Mutations in a minibinder against a Hit-like protein

The target was a Hit-like protein involved in cell-cycle regulation.

Target sequence: MINDEVSTMDNCIFCKIVAGQIPSAKVYEDHETFAFLDIAPANKGHCLVVPKKHMATVEEAAPEALAAMMRAAKKVARAISSAQGNTAYNIVVNNGREAGQIVFHLHLHVIPRYADDELVIDWERAKRRAKYASGEIEQVRLAIGKFL

Starting binder sequence: MIKEVDSFEELKEKVKNPKEVLSVGERDGYTYIAFEDEDENGEYESYVLKIPKDEGFDEVMDYLQQ

Modelled complex:
């Protein structure tokens, strides 16, 4: 329903930003991708990298589109480091509402990191970690493997 | 539908639960601020606020990023 749902693209702020209909703090563009500053950044220099075509999630993207986004993110991350002086960064995809996706136009976050920046991605810093019971990790490994 | 808002007063009337500021850009003497609001049902509504450059930006951002 992509083409017959023109309202989906007409209702997407990221599509309008890519088209130049809504101005943004653009930092990068090529044939397939567009990147602009996140205005509510985790750290200054935080960019969003998006495909120019409307794709809601990772599942909707062809492998080539995902590769193009990662190539653009690499270029953007390098440019951020040259300008901002960071030596580390995160590349993050929030895929799906439960993972924190709010805008359903696929986007990568490129977040510069600094010594002592105090940014905490809560699940990584032991706010909550799951535990496997004895033998459970192997059972989960096998169960996932059935679908690969 | 992306809804348009042309002043801070109109913003406060129509947007009650702003959740995410998506972009800020400038064109032809105006600042454009794209953002999303969450209604009572958990559905997101997309907005663009257009205000004259250098007029009320801090107040608007304070309101949107509450």
């Amino acid at each position: 329903m992509i083409n017959d749902e023109v309202s989906t693209m007409d209702n997407c702020i990221f599509c309008k930003i890519v088209a130049g209909q809504i101005p943004s703090a653009k930092v990068y563009e090529d044939h397939e991708t567009f990147a602009f500053l996140d205005i509510a950044p985790a750290n200054k220099g935080h960019c969003l990298v998006v495909p120019k075509k409307h794709m809601a999630t990772v599942e909707e993207a062809a492998p080539e589109a995902l590769a193009a986004m990662m190539r653009a993110a690499k270029k953007v991350a390098r440019a951020i480091s040259s300008a901002q002086g960071n030596t580390a960064y995160n590349i993050v995809v929030n895929n799906g509402r439960e993972a924190g996706q709010i805008v359903f136009h696929l986007h990568l976050h490129v977040i510069p990191r600094y010594a002592d920046d105090e940014l905490v991605i809560d699940w990584e810093r032991a706010k909550r970690r799951a535990k496997y019971a004895s033998g459970e990790i192997e059972q989960v490994r096998l169960a996932i493997g059935k679908f690969l | 539908m992306i809804k348009e808002v042309d002043s801070f007063e109109e913003l406060k009337e129509k947007v009650k639960n702003p959740k995410e500021v998506l972009s800020v850009g400038e064109r032809d003497g105006y600042t454009y601020i794209a953002f999303e609001d969450e209604d009572e049902n958990g559905e997101y509504e997309s907005y663009v606020l257009k205000i004259p450059k250098d007029e009320g930006f801090d107040e608007v951002m304070d309101y949107l990023q509450q």

All structures and binding effects described here were predicted from computer models, not measured.

The first candidate, I2→R + E26→D + Y44→E, was predicted to bind worse than the starting design. These mutations altered a loop and two strands of the binder. Neither design had a reliable pose on the target, so contacts could not explain the difference.

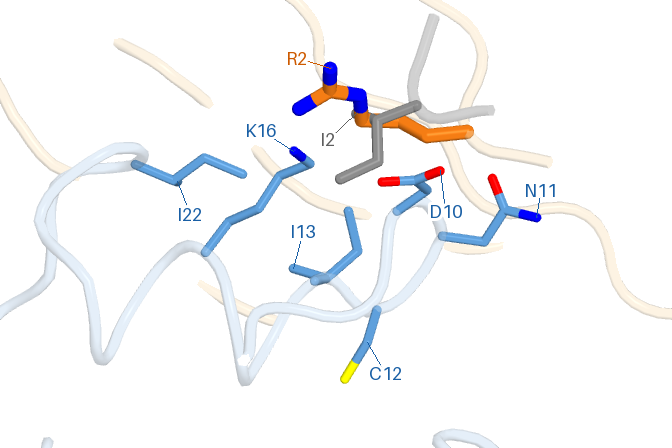
I2→R near target N11, I13 and K16, with the old side chain in gray, the new one in orange and target residues in blue. Dashes in these pictures mark polar contacts in a single prediction; the text follows the consensus of the predictions, so the two can differ.

E26→R + Y32→I was predicted to leave binding about the same. Both mutations lay in binder strands. I32 packed against target P23 and R26 grazed it, but these contacts brought no clear advantage, and the starting design was kept.

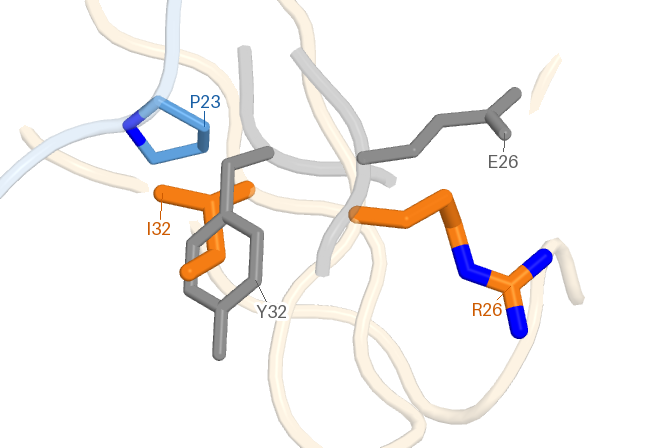
E26→R and Y32→I with target P23.

S23→T + E36→M was predicted to bind better and became the best design so far. The binder now had a defined pose. T23, in a loop, packed against target I17, S24 and F36 and hydrogen-bonded to the backbone of A25 and L37. M36, on a strand, lay against target I102 and V103. Threonine adds a methyl group while retaining serine's hydroxyl, and methionine suits a nonpolar patch better than glutamate, so either could have contributed.

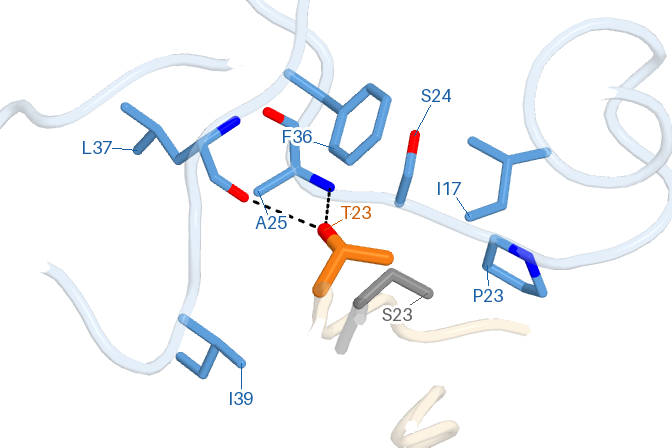
S23→T among target I17, S24, A25, F36 and L37.

F35→L + M36→E was predicted to be harmful. Binder position 35 still only brushed target I13, and E36 still reached target I102 and V103, now placing a charge against nonpolar side chains. Binder L22 lost its backbone hydrogen bond to target I39, and T23 lost its contacts with target S24 and A25. The charge was a plausible cause, although F35→L may have shared responsibility.

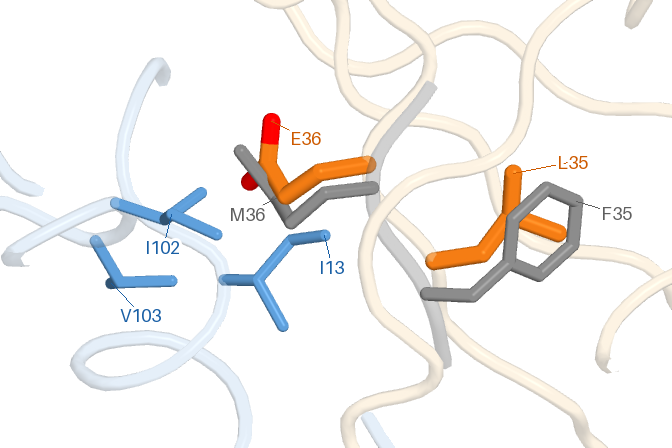
F35→L and M36→E with target I13, I102 and V103.

With E26→F + F35→K, the binder was predicted to bind far worse, and its pose became uncertain. The original strand residues had made only marginal contact, E26 with target P23 and F35 with target I13. Such small contacts did not explain the loss; a lysine in place of F35 may have disturbed the binder's own packing.

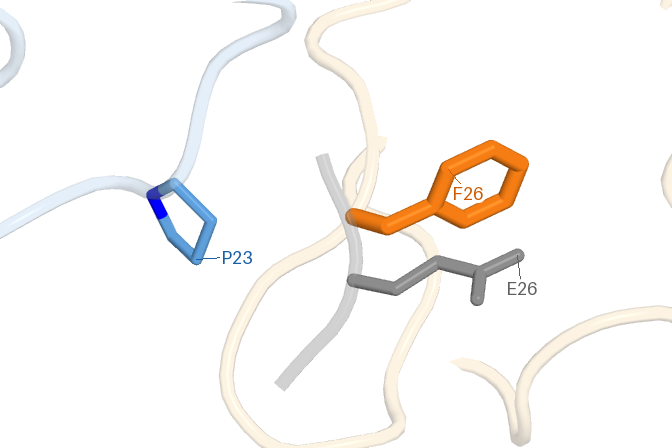
E26→F beside target P23, with the variant laid onto the earlier design's pose.

I2→Q + F35→Q was also predicted to be very harmful. Binder I2, in the N-terminal loop, had packed against target I13 and K16, and no dependable pose remained after the mutations. Both replaced a hydrophobic side chain with a polar amide, and their effects could not be separated.

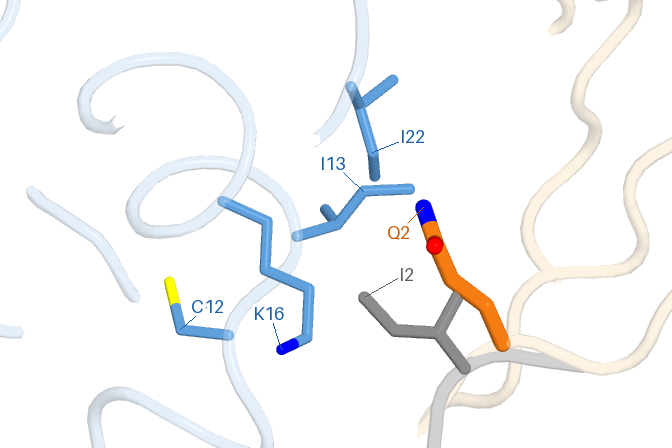
I2→Q near target I13 and K16, with the variant laid onto the earlier design's pose.

T23→L alone was predicted to bind much worse. The threonine had both packed against the target and hydrogen-bonded to its backbone at A25 and L37, whereas the leucine variant had no settled pose. Leucine is larger and lacks a hydroxyl, which suggested that this site needed a compact side chain able to form hydrogen bonds.

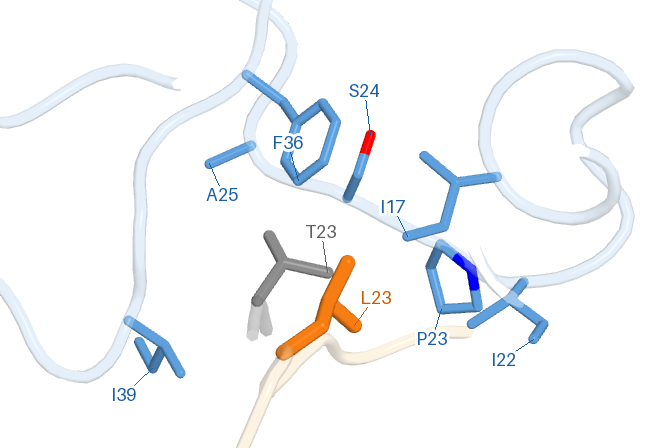
T23→L among target I17, S24, A25 and F36.

A34→L + S46→A was predicted to weaken binding. Binder A34 and S46, both on strands, had packed against target I13, and the variant could not be placed with confidence. Leucine may have crowded that contact, or the serine hydroxyl may have been missed.

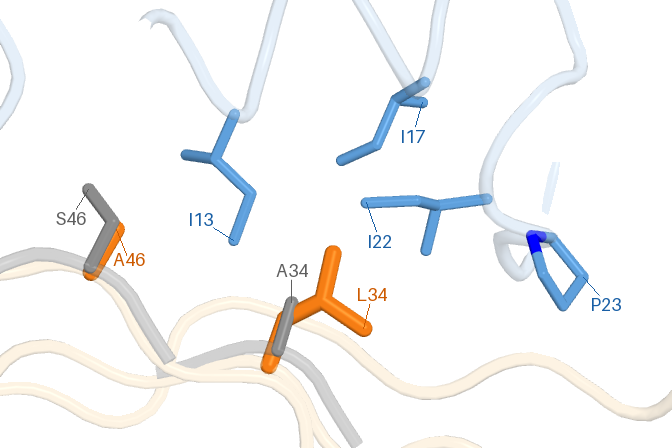
A34→L and S46→A near target I13, I17 and I22.

E20→V + L22→K was predicted to bind worse. On a binder strand, V20 removed a negative charge close to target D38 and retained packing on I102. In the adjoining loop, K22 formed a salt bridge with target D38 and kept the leucine's contacts with I13, F14 and the I39 backbone, but not with V103. Binder T23 and V24 also lost their hydrogen bonds to the target backbone. Better charge pairing apparently did not make up for these losses.

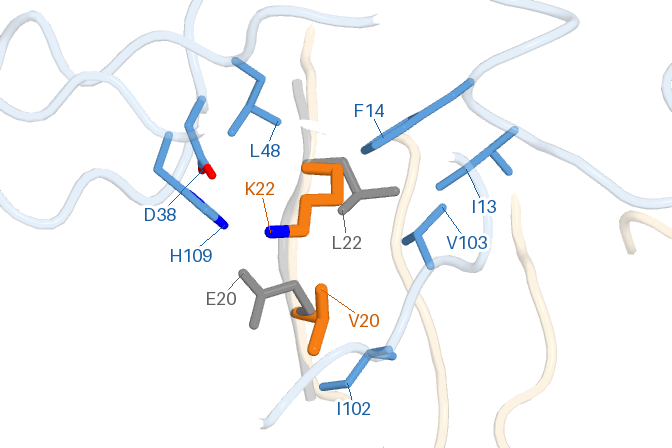
E20→V and L22→K with target I13, F14, D38, I102 and V103.

The prediction for M1→E + F35→W + E43→K was harmful, with no reliable pose. Previously, the backbone of binder M1 had hydrogen-bonded to target N11, F35 had grazed target I13, and strand residue E43 had formed a salt bridge with target R97. Reversing that charge could have introduced repulsion, but the bulkier tryptophan or the altered terminus could also have mattered.

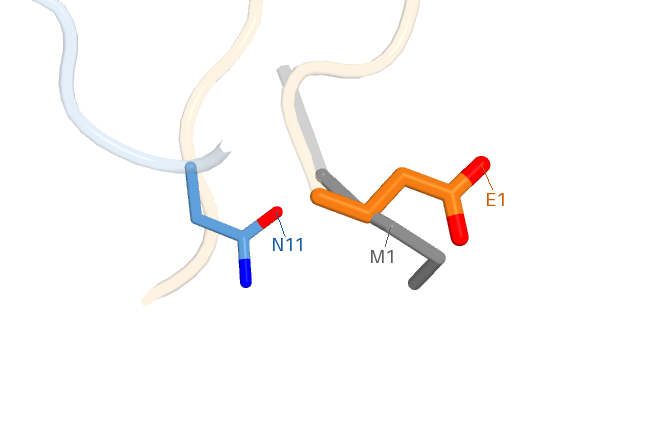
M1→E beside target N11.

F57→Y, in a binder helix, was predicted to bind worse. Either ring made only slight contact with target I39, yet binder L22 lost its hydrogen bond to I39, and T23 lost those to target A25 and L37. The added hydroxyl may have acted indirectly by shifting this binder loop.

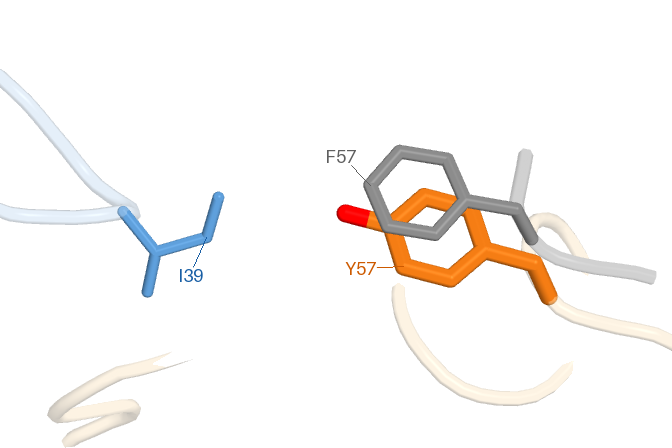
F57→Y beside target I39.

V24→W + Q65→N was predicted to be harmful. W24 still packed on target I39 but lacked the valine's backbone hydrogen bond to target A25. The shorter N65, in a helix, gave up a faint contact with target I39 and A40. Binder I2 gained packing on target N11 and T23 bonded to the backbone of target P23, but T23 lost target S24 and A25, and L22 lost its bond to target I39. The large indole ring may have displaced the loop.

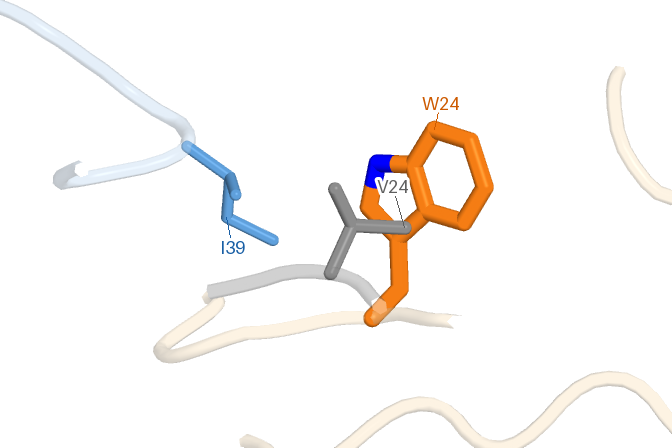
V24→W beside target I39.

Predicted binding was also worse with R27→S. From a binder strand, the arginine had hydrogen-bonded to the backbone of target G20 and Q21 and packed on P23. Serine only skimmed P23 and was probably too short to reach those backbone groups.

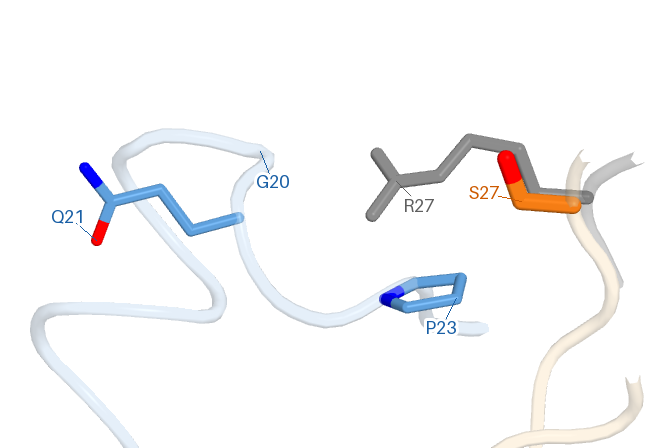
R27→S with target G20, Q21 and P23.

V24→M was predicted to be helpful and was carried forward. Like valine, the methionine in this binder loop packed on target I39 and kept the backbone hydrogen bond to A25. The contact partners did not explain the gain, though a longer, flexible side chain may have fitted I39 more closely without the rigid bulk of tryptophan.

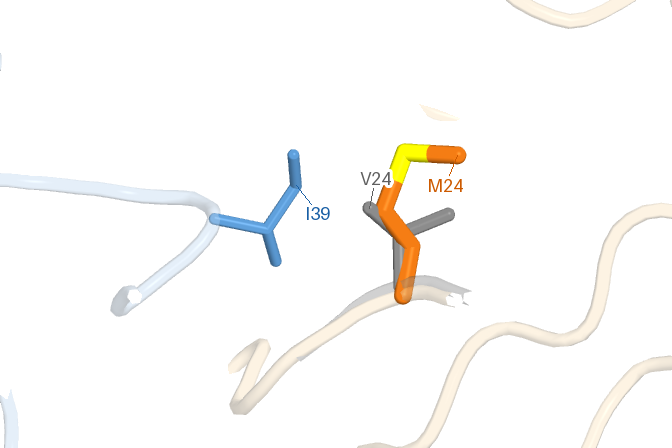
V24→M beside target I39.

T23→A was predicted to bind worse than the new best design so far. Alanine retained packing on target F36 but lost I17, S24 and the hydrogen bonds to A25 and L37. Binder L22 and M61 also lost their respective hydrogen bond and packing with target I39. Together with the leucine result, this suggested that both the size and the hydroxyl of threonine mattered.

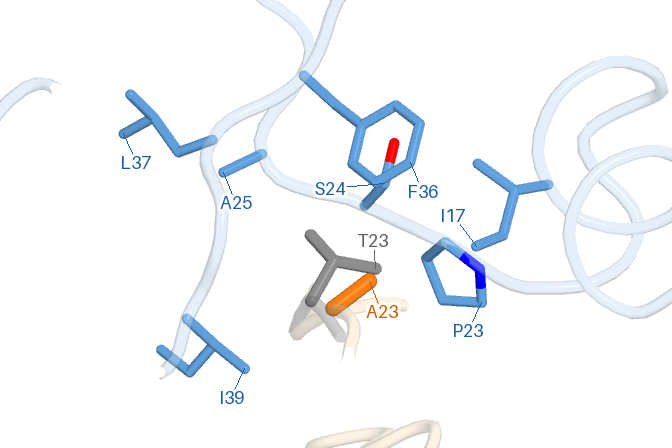
T23→A among target I17, S24, A25, F36 and L37.

The candidate with V21→P + A34→P was predicted to bind better, and both strand mutations were retained. Binder P21 added target A40 to the valine's contact with I39, and P34 added target I22 to the alanine's contact with I13, although T23 no longer packed on target I17. Proline often disrupts strands, but here its compact ring may have filled small gaps or stiffened the backbone. Neither mutation was tested alone.

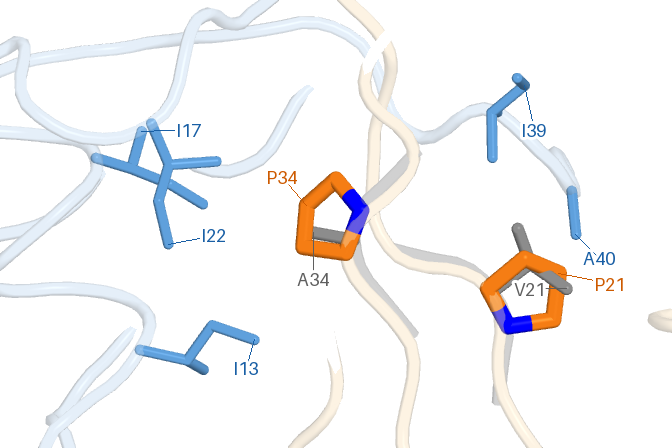
V21→P and A34→P with target I13, I22, I39 and A40.

D37→A + D54→G + Q65→M was predicted to be helpful and was adopted. Binder positions 37, in a strand, and 54, in a loop, made no consistent target contact before or after. M65 packed on target A40, as the glutamine had. A nonpolar side chain may have suited that alanine better, but removing the aspartates could also have helped indirectly.

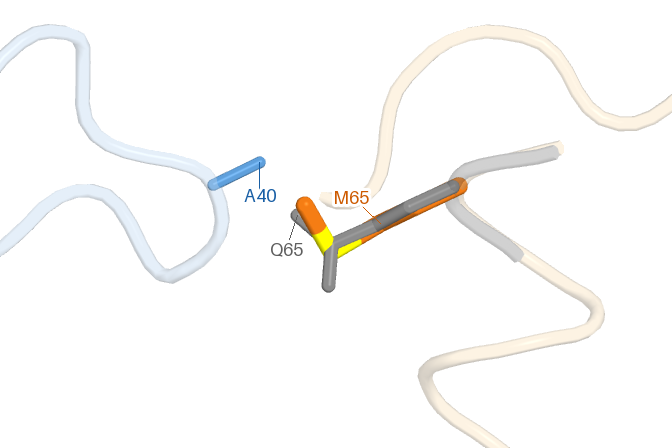
Q65→M beside target A40.

S46→L was predicted to bind far worse. The serine had packed on target I13 from a binder strand, and with leucine the pose was no longer reliable. There was probably too little room for a larger side chain, although loss of the hydroxyl could not be excluded.

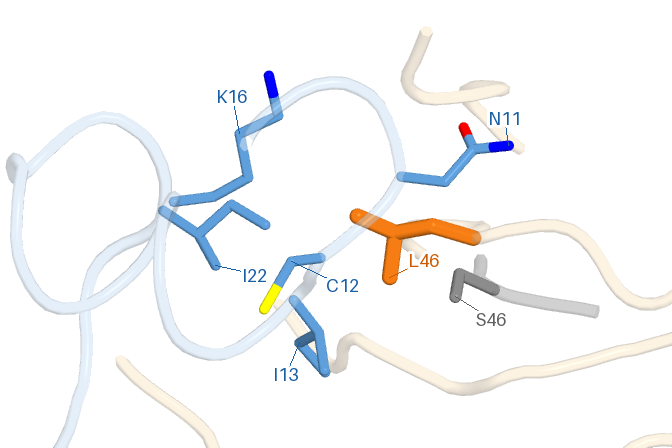
S46→L near target I13, K16 and I22.

The best design overall carried V21→P + S23→T + V24→M + A34→P + E36→M + D37→A + D54→G + Q65→M. It had a confidently modelled interface and was predicted to bind far better than the starting design.

Final binder sequence: MIKEVDSFEELKEKVKNPKEPLTMGERDGYTYIPFMAEDENGEYESYVLKIPKGEGFDEVMDYLMQ

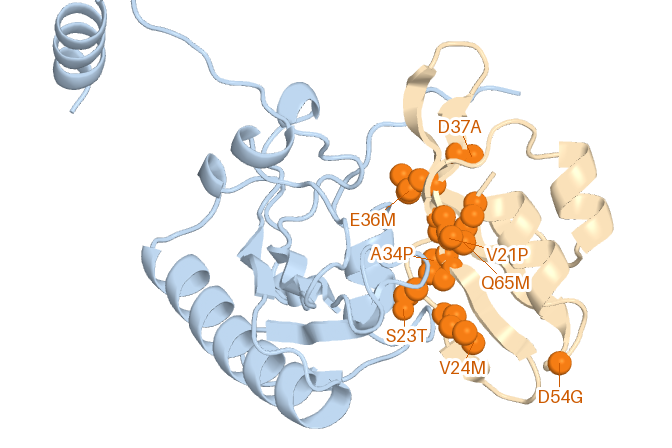
The whole final complex, with the target in pale blue, the binder in pale orange and side chains differing from the start as orange spheres.

For this target, the predictions favored a largely nonpolar interface anchored by hydrogen bonds to the target backbone. At its center was the binder loop, with leucine at 22 against target I13, F14 and V103 and bonded to I39, threonine at 23 bonded to target A25 and L37, and methionine at 24 bonded to target A25 and packed on I39. A long arginine at binder 27 reached the backbone of target G20, and a small serine at 46 sat against target I13. Mutations made in combination also supported prolines at binder 21 and 34, methionine at 36 against target I102 and V103, and methionine at 65 against target A40.

The predictions disfavored leucine or alanine at binder 23, serine at 27, leucine at 46 and tyrosine at 57. With less certainty, because other mutations accompanied them, they also argued against polar residues at 2, charges at 22 and 36, tryptophan at 24 and replacement of F35. Above all, they favored preserving the hydrogen bonds of binder residues 22 to 24, since new contacts elsewhere did not offset their loss.